Engineer: The target is a rhodanese domain-containing protein from Psittacicella: MSRLQQVKTISIQEVTKLLDENANICLFDMRTEDEYIAAHIPGAVHLTAENFHEEAEHFDENTMIIFYCYRGNASKVQALDLMAQGVENVYSMDGGITAWAKEGYQLVTG

The starting nanobody, numbered sequentially along its chain, is: QVQLQESGGGLVQAGGSLRLSCAASGSTDDIDRMGWYRQAPGKQREFVAISLYRVLSSAGSVKGRFTISRDNAKNTVYLQMNSLEPEDTAVYYCNVDDEEGEYWGQGTQVTVSA

Backbone model:
């Protein structure tokens, strides 16, 4: 099985713009629940099978599904796995929450 | 090649306090994440607190009792643990992340007696 390059990625700047525009996206945080509660990107949903299913009830053909982790590596694997299952419009956010925090973008708790 | 030196663990009575520290050394100028995890016997390692640039936050289970702080000039992270309970007994691990990888300390034992 070739893994040369199949994943779609998106920059933190593009994600910030999409959030500011209230675009049709669903942003998933792949870190543990405790890490998510301690700090996460505004509007992000903590990724569990249940939470994904609940959000998926509202997806349409234009919904951008975006995964992030700490540095953008695990989220690439997640995005590829979803693409292999036939889900389109799936992205991994480059640099993860680390790049987001380094740039000084807003993080929330809860 | 980041090396981690943890200190500050030990035995303390319930209600007491401890301060853990973890100094990172080596040829890295850009340590992004420093944090604390813990593992009690028979349990999975769990998140305790994180320093990610200017973000300082603790897990909900210890919020209000444990406070993380960071001295970037010394590449050192601290965990102030107040109002300790027997359930806080665990090996506490320093965790550090830079562009090259993730690093874990050897762990320091914290034991809280009733």
């Amino acid at each position: 099985m070739s893994r040369l390059q199949q994943v779609k990625t998106i920059s933190i700047q593009e994600v910030t713009k999409l959030l500011d525009e209230n675009a049709n996206i669903c942003l998933f945080d792949m870190r543990t629940e405790d890490e998510y509660i301690a700090a996460h990107i505004p509007g992000a949903v903590h990724l569990t099978a249940e939470n994904f299913h609940e959000e998926a009830e509202h997806f349409d053909e234009n919904t951008m599904i975006i995964f992030y982790c700490y540095r953008g590596n695990a989220s690439k694997v997640q995005a590829l796995d979803l693409m292999a299952q036939g889900v389109e419009n799936v992205y991994s956010m480059d640099g993860g929450i680390t790049a987001w925090a380094k740039e000084g973008y807003q993080l929330v708790t809860g | 090649q980041v090396q981690l030196q943890e200190s500050g663990g030990g035995l303390v009575q319930a209600g007491g306090s401890l301060r853990l520290s973890c100094a990172a050394s080596g040829s890295t100028d850009d340590i992004d994440r420093m944090g604390w995890y813990r593992q009690a016997p028979g349990k999975q390692r769990e998140f305790v607190a994180i320093s990610l640039y200017r973000v300082l936050s603790s897990a909900g289970s210890v919020k209000g009792r444990f406070t993380i702080s960071r001295d970037n000039a010394k590449n050192t992270v601290y965990l102030q643990m107040n109002s300790l309970e027997p359930e806080d007994t665990a090996v506490y691990y320093c965790n550090v992340d830079d562009e090259e990888g993730e690093y874990w300390g050897q762990g320091t034992q914290v034991t809280v007696s009733a």

Analyst: Every structure and binding effect discussed here is a computed prediction, not a measurement.

Engineer: Should Leu52→Phe/Glu99→Leu be avoided?

Analyst: Yes, predicted binding drops sharply. Leu52 in CDR2 rests against the target's helical Ile97, Thr98 and Ala101, while Glu99 in CDR3 grazes its Arg71 and Lys102. Added bulk or lost charge could be responsible, but the variant has no reliable pose to examine.

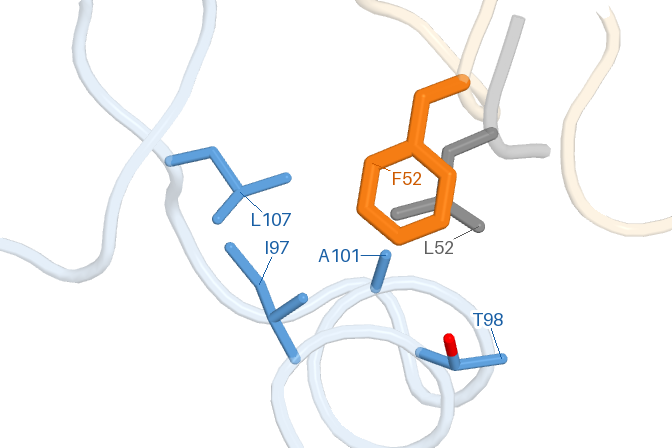
Leu52→Phe by target Ile97, Thr98, Ala101 and Leu107, with the old side chain gray, the new orange and the target blue. Dashes in these pictures mark polar contacts in a single prediction; only those that persist from model to model count as bonds in the text.

Engineer: Is binding lost with Arg33→Met/Tyr53→Gln/Asp97→Gln?

Analyst: Yes, predicted binding declines steeply, with no dependable pose. The substitutions remove CDR1's Arg33 from target Tyr70, CDR2's aromatic ring from target Ala101 and Lys102, and CDR3's salt bridge to target Arg71. Any of these could matter.

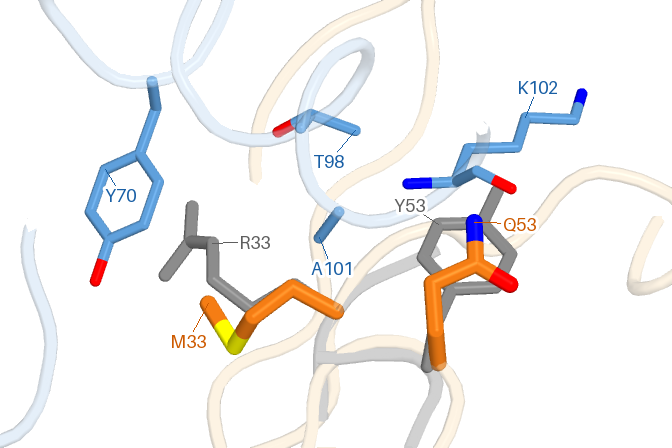
Tyr53→Gln/Arg33→Met overlaid on the earlier pose, with target Tyr70, Thr98, Ala101 and Lys102.

Engineer: Is the interaction likely to be reinforced by Leu52→Ala/Ser57→Gly?

Analyst: No, likely badly undermined, and the binder's placement becomes uncertain. Alanine may be too short to cover the target helix, and glycine lacks the side chain of CDR2's Ser57, which touches target Ala38 and hydrogen-bonds to its backbone.

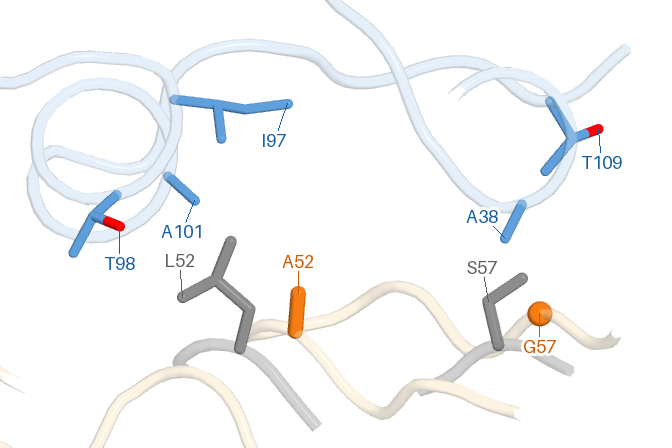
Leu52→Ala/Ser57→Gly near target Ala38, Ile97, Thr98 and Ala101.

Engineer: What would you expect Asp32→Gln/Leu52→Met/Asp97→Glu to do to binding?

Analyst: Probably weaken it greatly. Asp32 in CDR1 forms a salt bridge with target Arg71, whereas neutral glutamine keeps only the contact with target Thr98. Glu97 preserves its own bridge to Arg71, and Met52 trades target Thr98 for Tyr70. The missing charge pair is my suspect, though it isn't isolated.

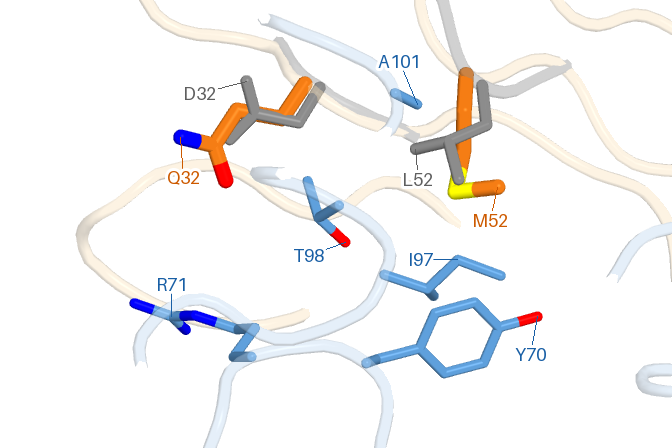
Leu52→Met/Asp32→Gln among target Tyr70, Arg71, Ile97, Thr98 and Ala101.

Engineer: What outcome would you anticipate from Asp32→Ser/Leu52→Ile?

Analyst: A large predicted decline, without a credible pose. Serine cannot offset the charge of target Arg71, and isoleucine branches closer to the backbone than leucine, which may fit the target helix less well.

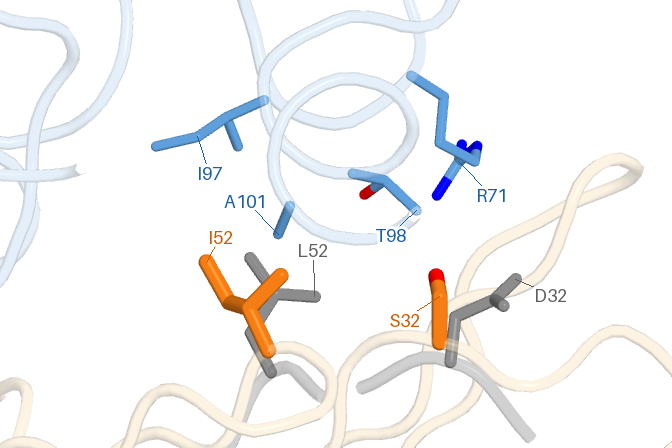
Leu52→Ile/Asp32→Ser beside target Arg71, Ile97, Thr98 and Ala101.

Engineer: Is Asp32→Glu/Ile50→Leu/Ser58→Arg a stronger or weaker binder than the incumbent?

Analyst: Much weaker, by prediction. Glutamate keeps the charge but lengthens the side chain facing target Arg71. In CDR2, leucine reshapes a residue lying against target Tyr70, and bulky arginine replaces a serine that skims target Ala38. No trustworthy pose emerges to separate these effects.

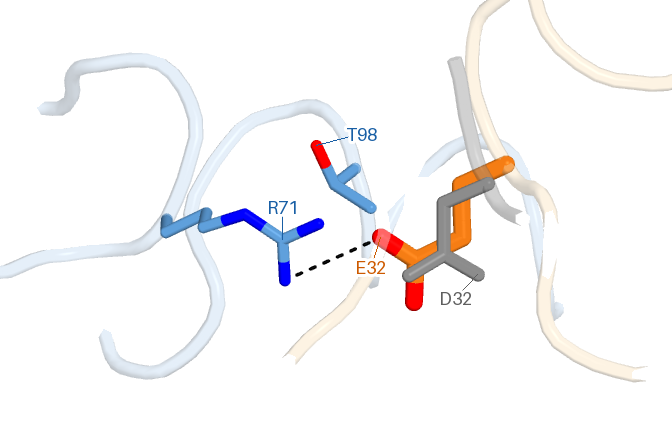
Asp32→Glu next to target Arg71 and Thr98.

Engineer: Should Asp32→Glu/Ser58→Gly be avoided?

Analyst: Yes, predicted binding falls heavily, again with no settled pose. Since Ser58 hardly meets the target, I suspect the binder needs aspartate's shorter reach at position 32, although glycine could also loosen CDR2.

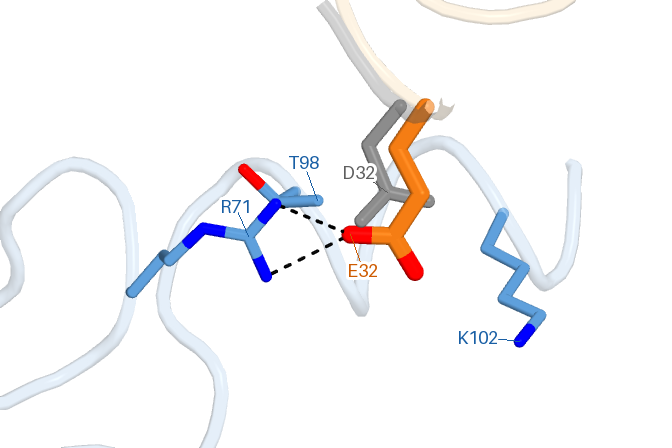
Asp32→Glu with target Arg71, Thr98 and Lys102.

Engineer: Is binding lost with Arg54→Lys/Asp98→Thr?

Analyst: No, a gain is predicted, and this variant becomes the incumbent. Neither arginine nor lysine at CDR2 position 54 holds a steady target contact here. In CDR3, Thr98 keeps the backbone hydrogen bond to target Arg71, which needs no particular side chain, while the binder's Asp97 loses some packing there. The contacts don't explain the gain.

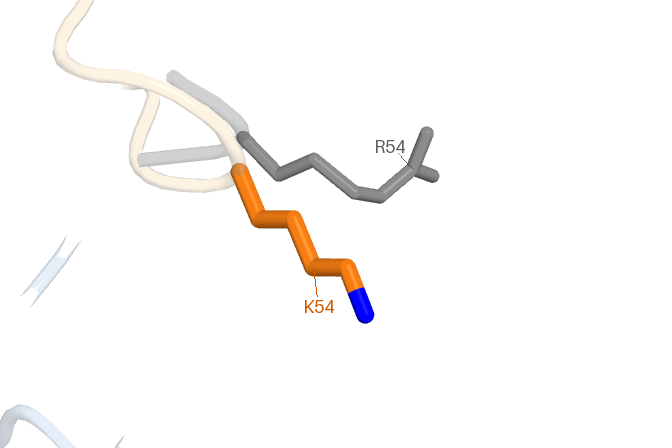
Arg54→Lys, with no target residue close enough to draw.

Engineer: Is the interaction likely to be reinforced by Asp32→Val/Leu52→Met?

Analyst: No, likely severely undermined. Methionine keeps position 52 hydrophobic, but valine offers target Arg71 no charge partner. That may be the cause, though the pose is too uncertain to tell.

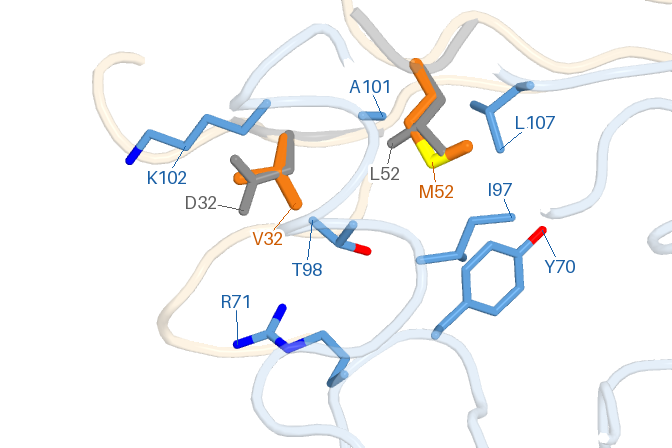
Leu52→Met/Asp32→Val near target Tyr70, Arg71, Ile97, Thr98 and Ala101.

Engineer: What would you expect from Val55→Tyr/Ser58→Tyr?

Analyst: Probably stronger binding, so both carry forward. Val55 in CDR2 touches only target Leu107; tyrosine also reaches Ala101 and hydrogen-bonds to the backbone of Tyr105 in a target loop. Tyr58 merely brushes target Ala38, so position 55 is the likelier contributor.

The gain comes despite Ile50 easing off target Tyr70, Ser57 losing its hold on target Ala38, and framework Glu46 approaching the like-charged target Asp34.

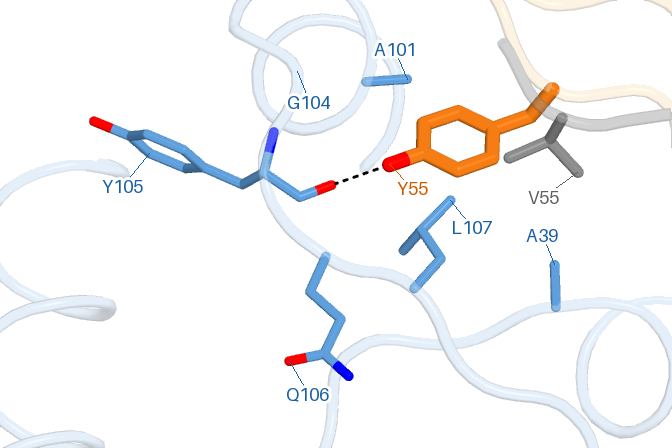
Val55→Tyr by target Ala101, Gly104, Tyr105 and Leu107.

Engineer: If you tried Asp32→Ser/Leu52→Phe/Asp97→Asn, what would you anticipate?

Analyst: A steep predicted decline, with no convincing pose. Both acids that pair with target Arg71 become neutral, and a rigid ring replaces the leucine against target Thr98 and Ala101. Leaving that arginine unpartnered is plausibly costly.

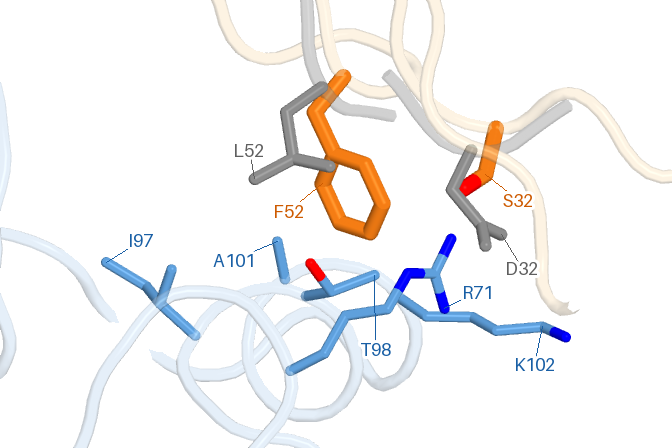
Leu52→Phe/Asp32→Ser overlaid on the earlier pose, with target Arg71, Ile97, Thr98 and Ala101.

Engineer: Is Ile50→Met/Leu52→Met/Ser57→Gly stronger or weaker than the incumbent?

Analyst: Stronger, by prediction, and it takes over. Met52 lies against target Ile97 and Ala101, where leucine was meeting Thr98 and Ala101. Positions 50 and 57 touch the target only lightly, before and after. Tyr55 adds a hydrogen bond to the backbone of target Gly104, and the binder's Ala59 now meets target Asp34.

These flexible residues may let CDR2 settle better, though none earns credit alone. The earlier Met52 variants both lacked Asp32, which strengthens the case for that aspartate.

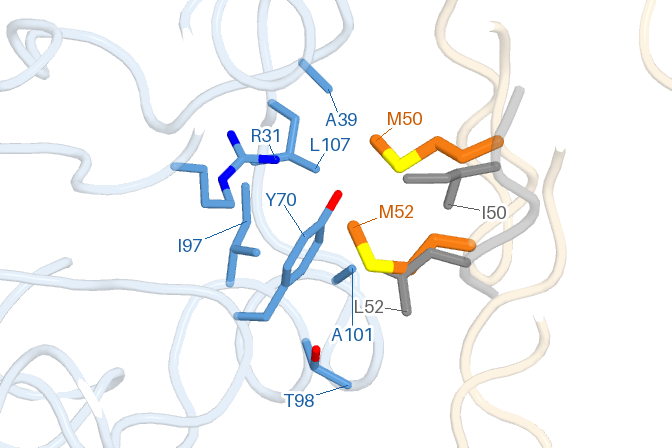
Leu52→Met/Ile50→Met near target Arg31, Ala39, Tyr70, Ile97 and Ala101.

Engineer: Should Gly57→Gln/Tyr58→Lys/Asp97→Gly be avoided?

Analyst: Yes, predicted binding drops a long way, and no pose is dependable. Positions 57 and 58 make only glancing contacts around target Ala38, so the clearest loss is Asp97's salt bridge to target Arg71. Glutamine might also crowd the space glycine leaves.

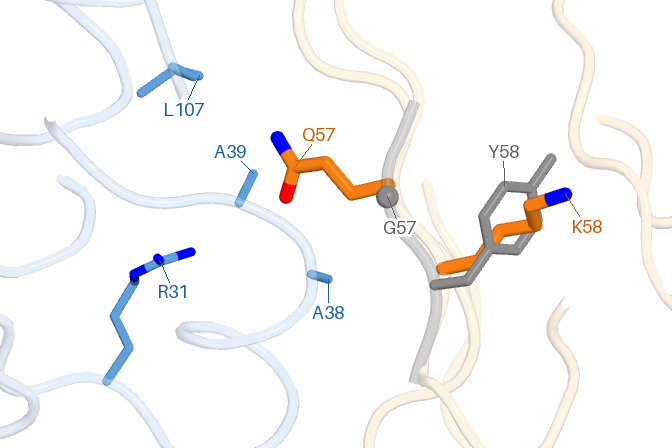
Gly57→Gln/Tyr58→Lys near target Arg31, Ala38, Ala39 and Leu107.

Engineer: Is binding lost with Tyr55→Ser/Gly57→Arg?

Analyst: Yes, the predicted decline is large, and the pose unresolved. Serine is probably too short to copy tyrosine's packing on target Ala101 and Leu107 or its bonds to the Gly104 and Tyr105 backbone. Arginine also adds bulk and charge beside target Ala38.

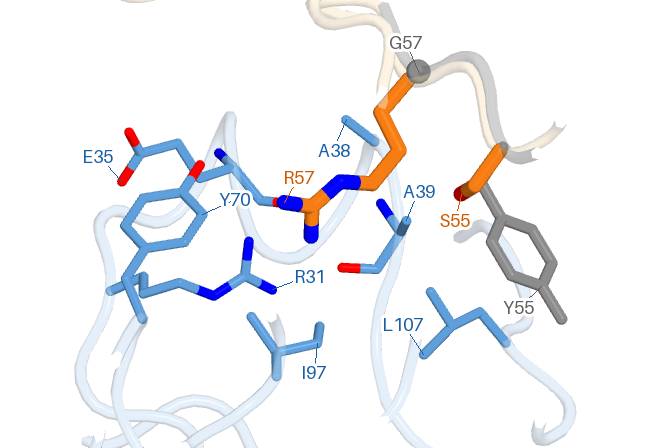
Tyr55→Ser/Gly57→Arg overlaid on the earlier pose, with target Arg31, Glu35, Ala38 and Leu107.

Engineer: Is the interaction likely to be reinforced by Met52→Phe/Tyr55→Val?

Analyst: No, likely undermined, though less drastically. Phe52 adds target Thr98 and Leu107 to methionine's contacts, and Met50 gains target Ala38. But Val55 keeps only Leu107, giving up Ala101 and both hydrogen bonds to the target backbone. Broader hydrophobic contact apparently doesn't compensate.

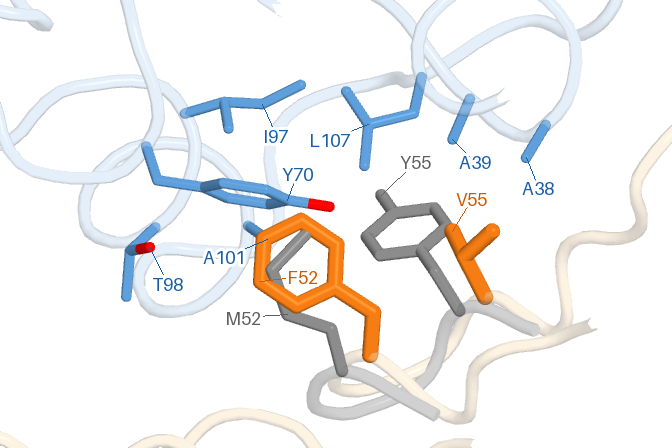
Met52→Phe/Tyr55→Val by target Ile97, Thr98, Ala101 and Leu107.

Engineer: What would you expect Asp32→Trp/Tyr58→Glu/Thr98→Asn to do?

Analyst: Probably weaken binding substantially. Trp32 lies against target Arg71 and Thr98 but cannot form the salt bridge. Asn98 retains the backbone bond to Arg71, and Glu58 remains peripheral. Met50 gains target Tyr70, while Met52 and Lys54 lose target Ala101 and Gly104 respectively. Bulk seems a poor replacement for the charge pair.

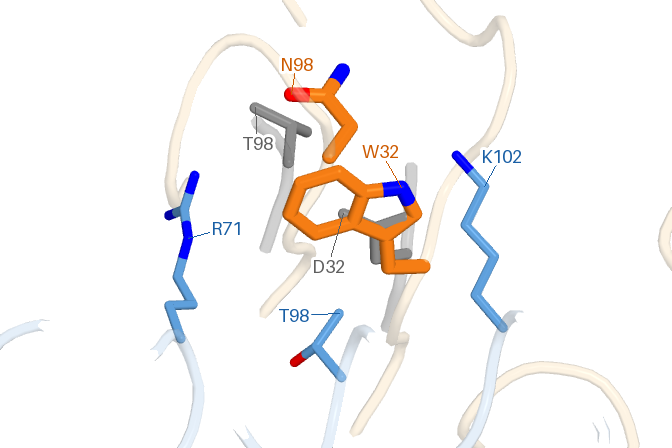
Asp32→Trp/Thr98→Asn beside target Arg71, Thr98 and Lys102.

Engineer: What would you anticipate from Arg33→Lys/Tyr53→Phe/Glu99→Asp?

Analyst: A large predicted decline, conservative as these substitutions look. Lys33 still meets target Tyr70, and Phe53 keeps target Ala101 and Lys102 while adding Thr98. The shorter Asp99 switches its salt bridge from target Lys102 to the already partnered Arg71. That may hurt, but the contacts don't fully explain so big a drop.

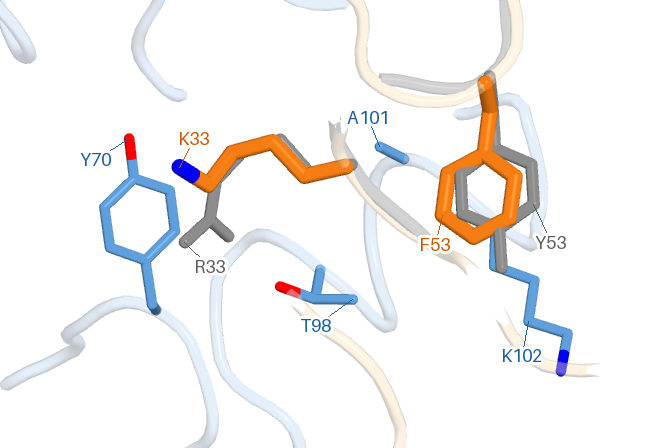
Tyr53→Phe/Arg33→Lys with target Tyr70, Thr98, Ala101 and Lys102.

Engineer: Which design comes out best overall?

Analyst: The one carrying Ile50→Met/Leu52→Met/Arg54→Lys/Val55→Tyr/Ser57→Gly/Ser58→Tyr/Asp98→Thr, which has a confidently modelled interface and is predicted to bind far better than the start: QVQLQESGGGLVQAGGSLRLSCAASGSTDDIDRMGWYRQAPGKQREFVAMSMYKYLGYAGSVKGRFTISRDNAKNTVYLQMNSLEPEDTAVYYCNVDTEEGEYWGQGTQVTVSA

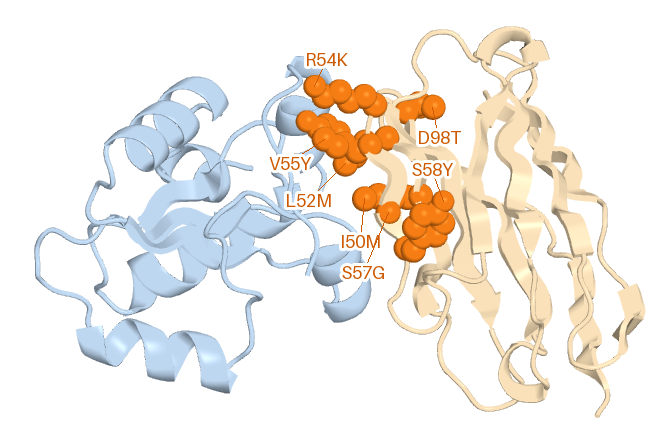
The final complex, with the target pale blue, the binder pale orange and the substituted side chains as orange spheres.

Engineer: What does this target want from a binder?

Analyst: The predictions favor acidic partners for its basic residues: binder Asp32 and Asp97 for Arg71, which also bonds to the backbone at binder position 98, and Glu99 for Lys102.

Against the target's Ile97-to-Leu107 stretch, they favor flexible, hydrophobic Met52, aromatic Tyr53, and Tyr55, which combines packing with hydrogen bonds to exposed backbone. The best design also keeps Arg33 on target Tyr70, framework Tyr37 hydrogen-bonded to target Glu35, and framework Phe47 against the helix bearing Asp34, Glu35 and Ala38.

They disfavor replacing Asp32, even with glutamate, neutralizing Asp97, shrinking Tyr55, or placing phenylalanine at 52 or long side chains at 57. Because substitutions always came in groups, these are inferences from recurring patterns.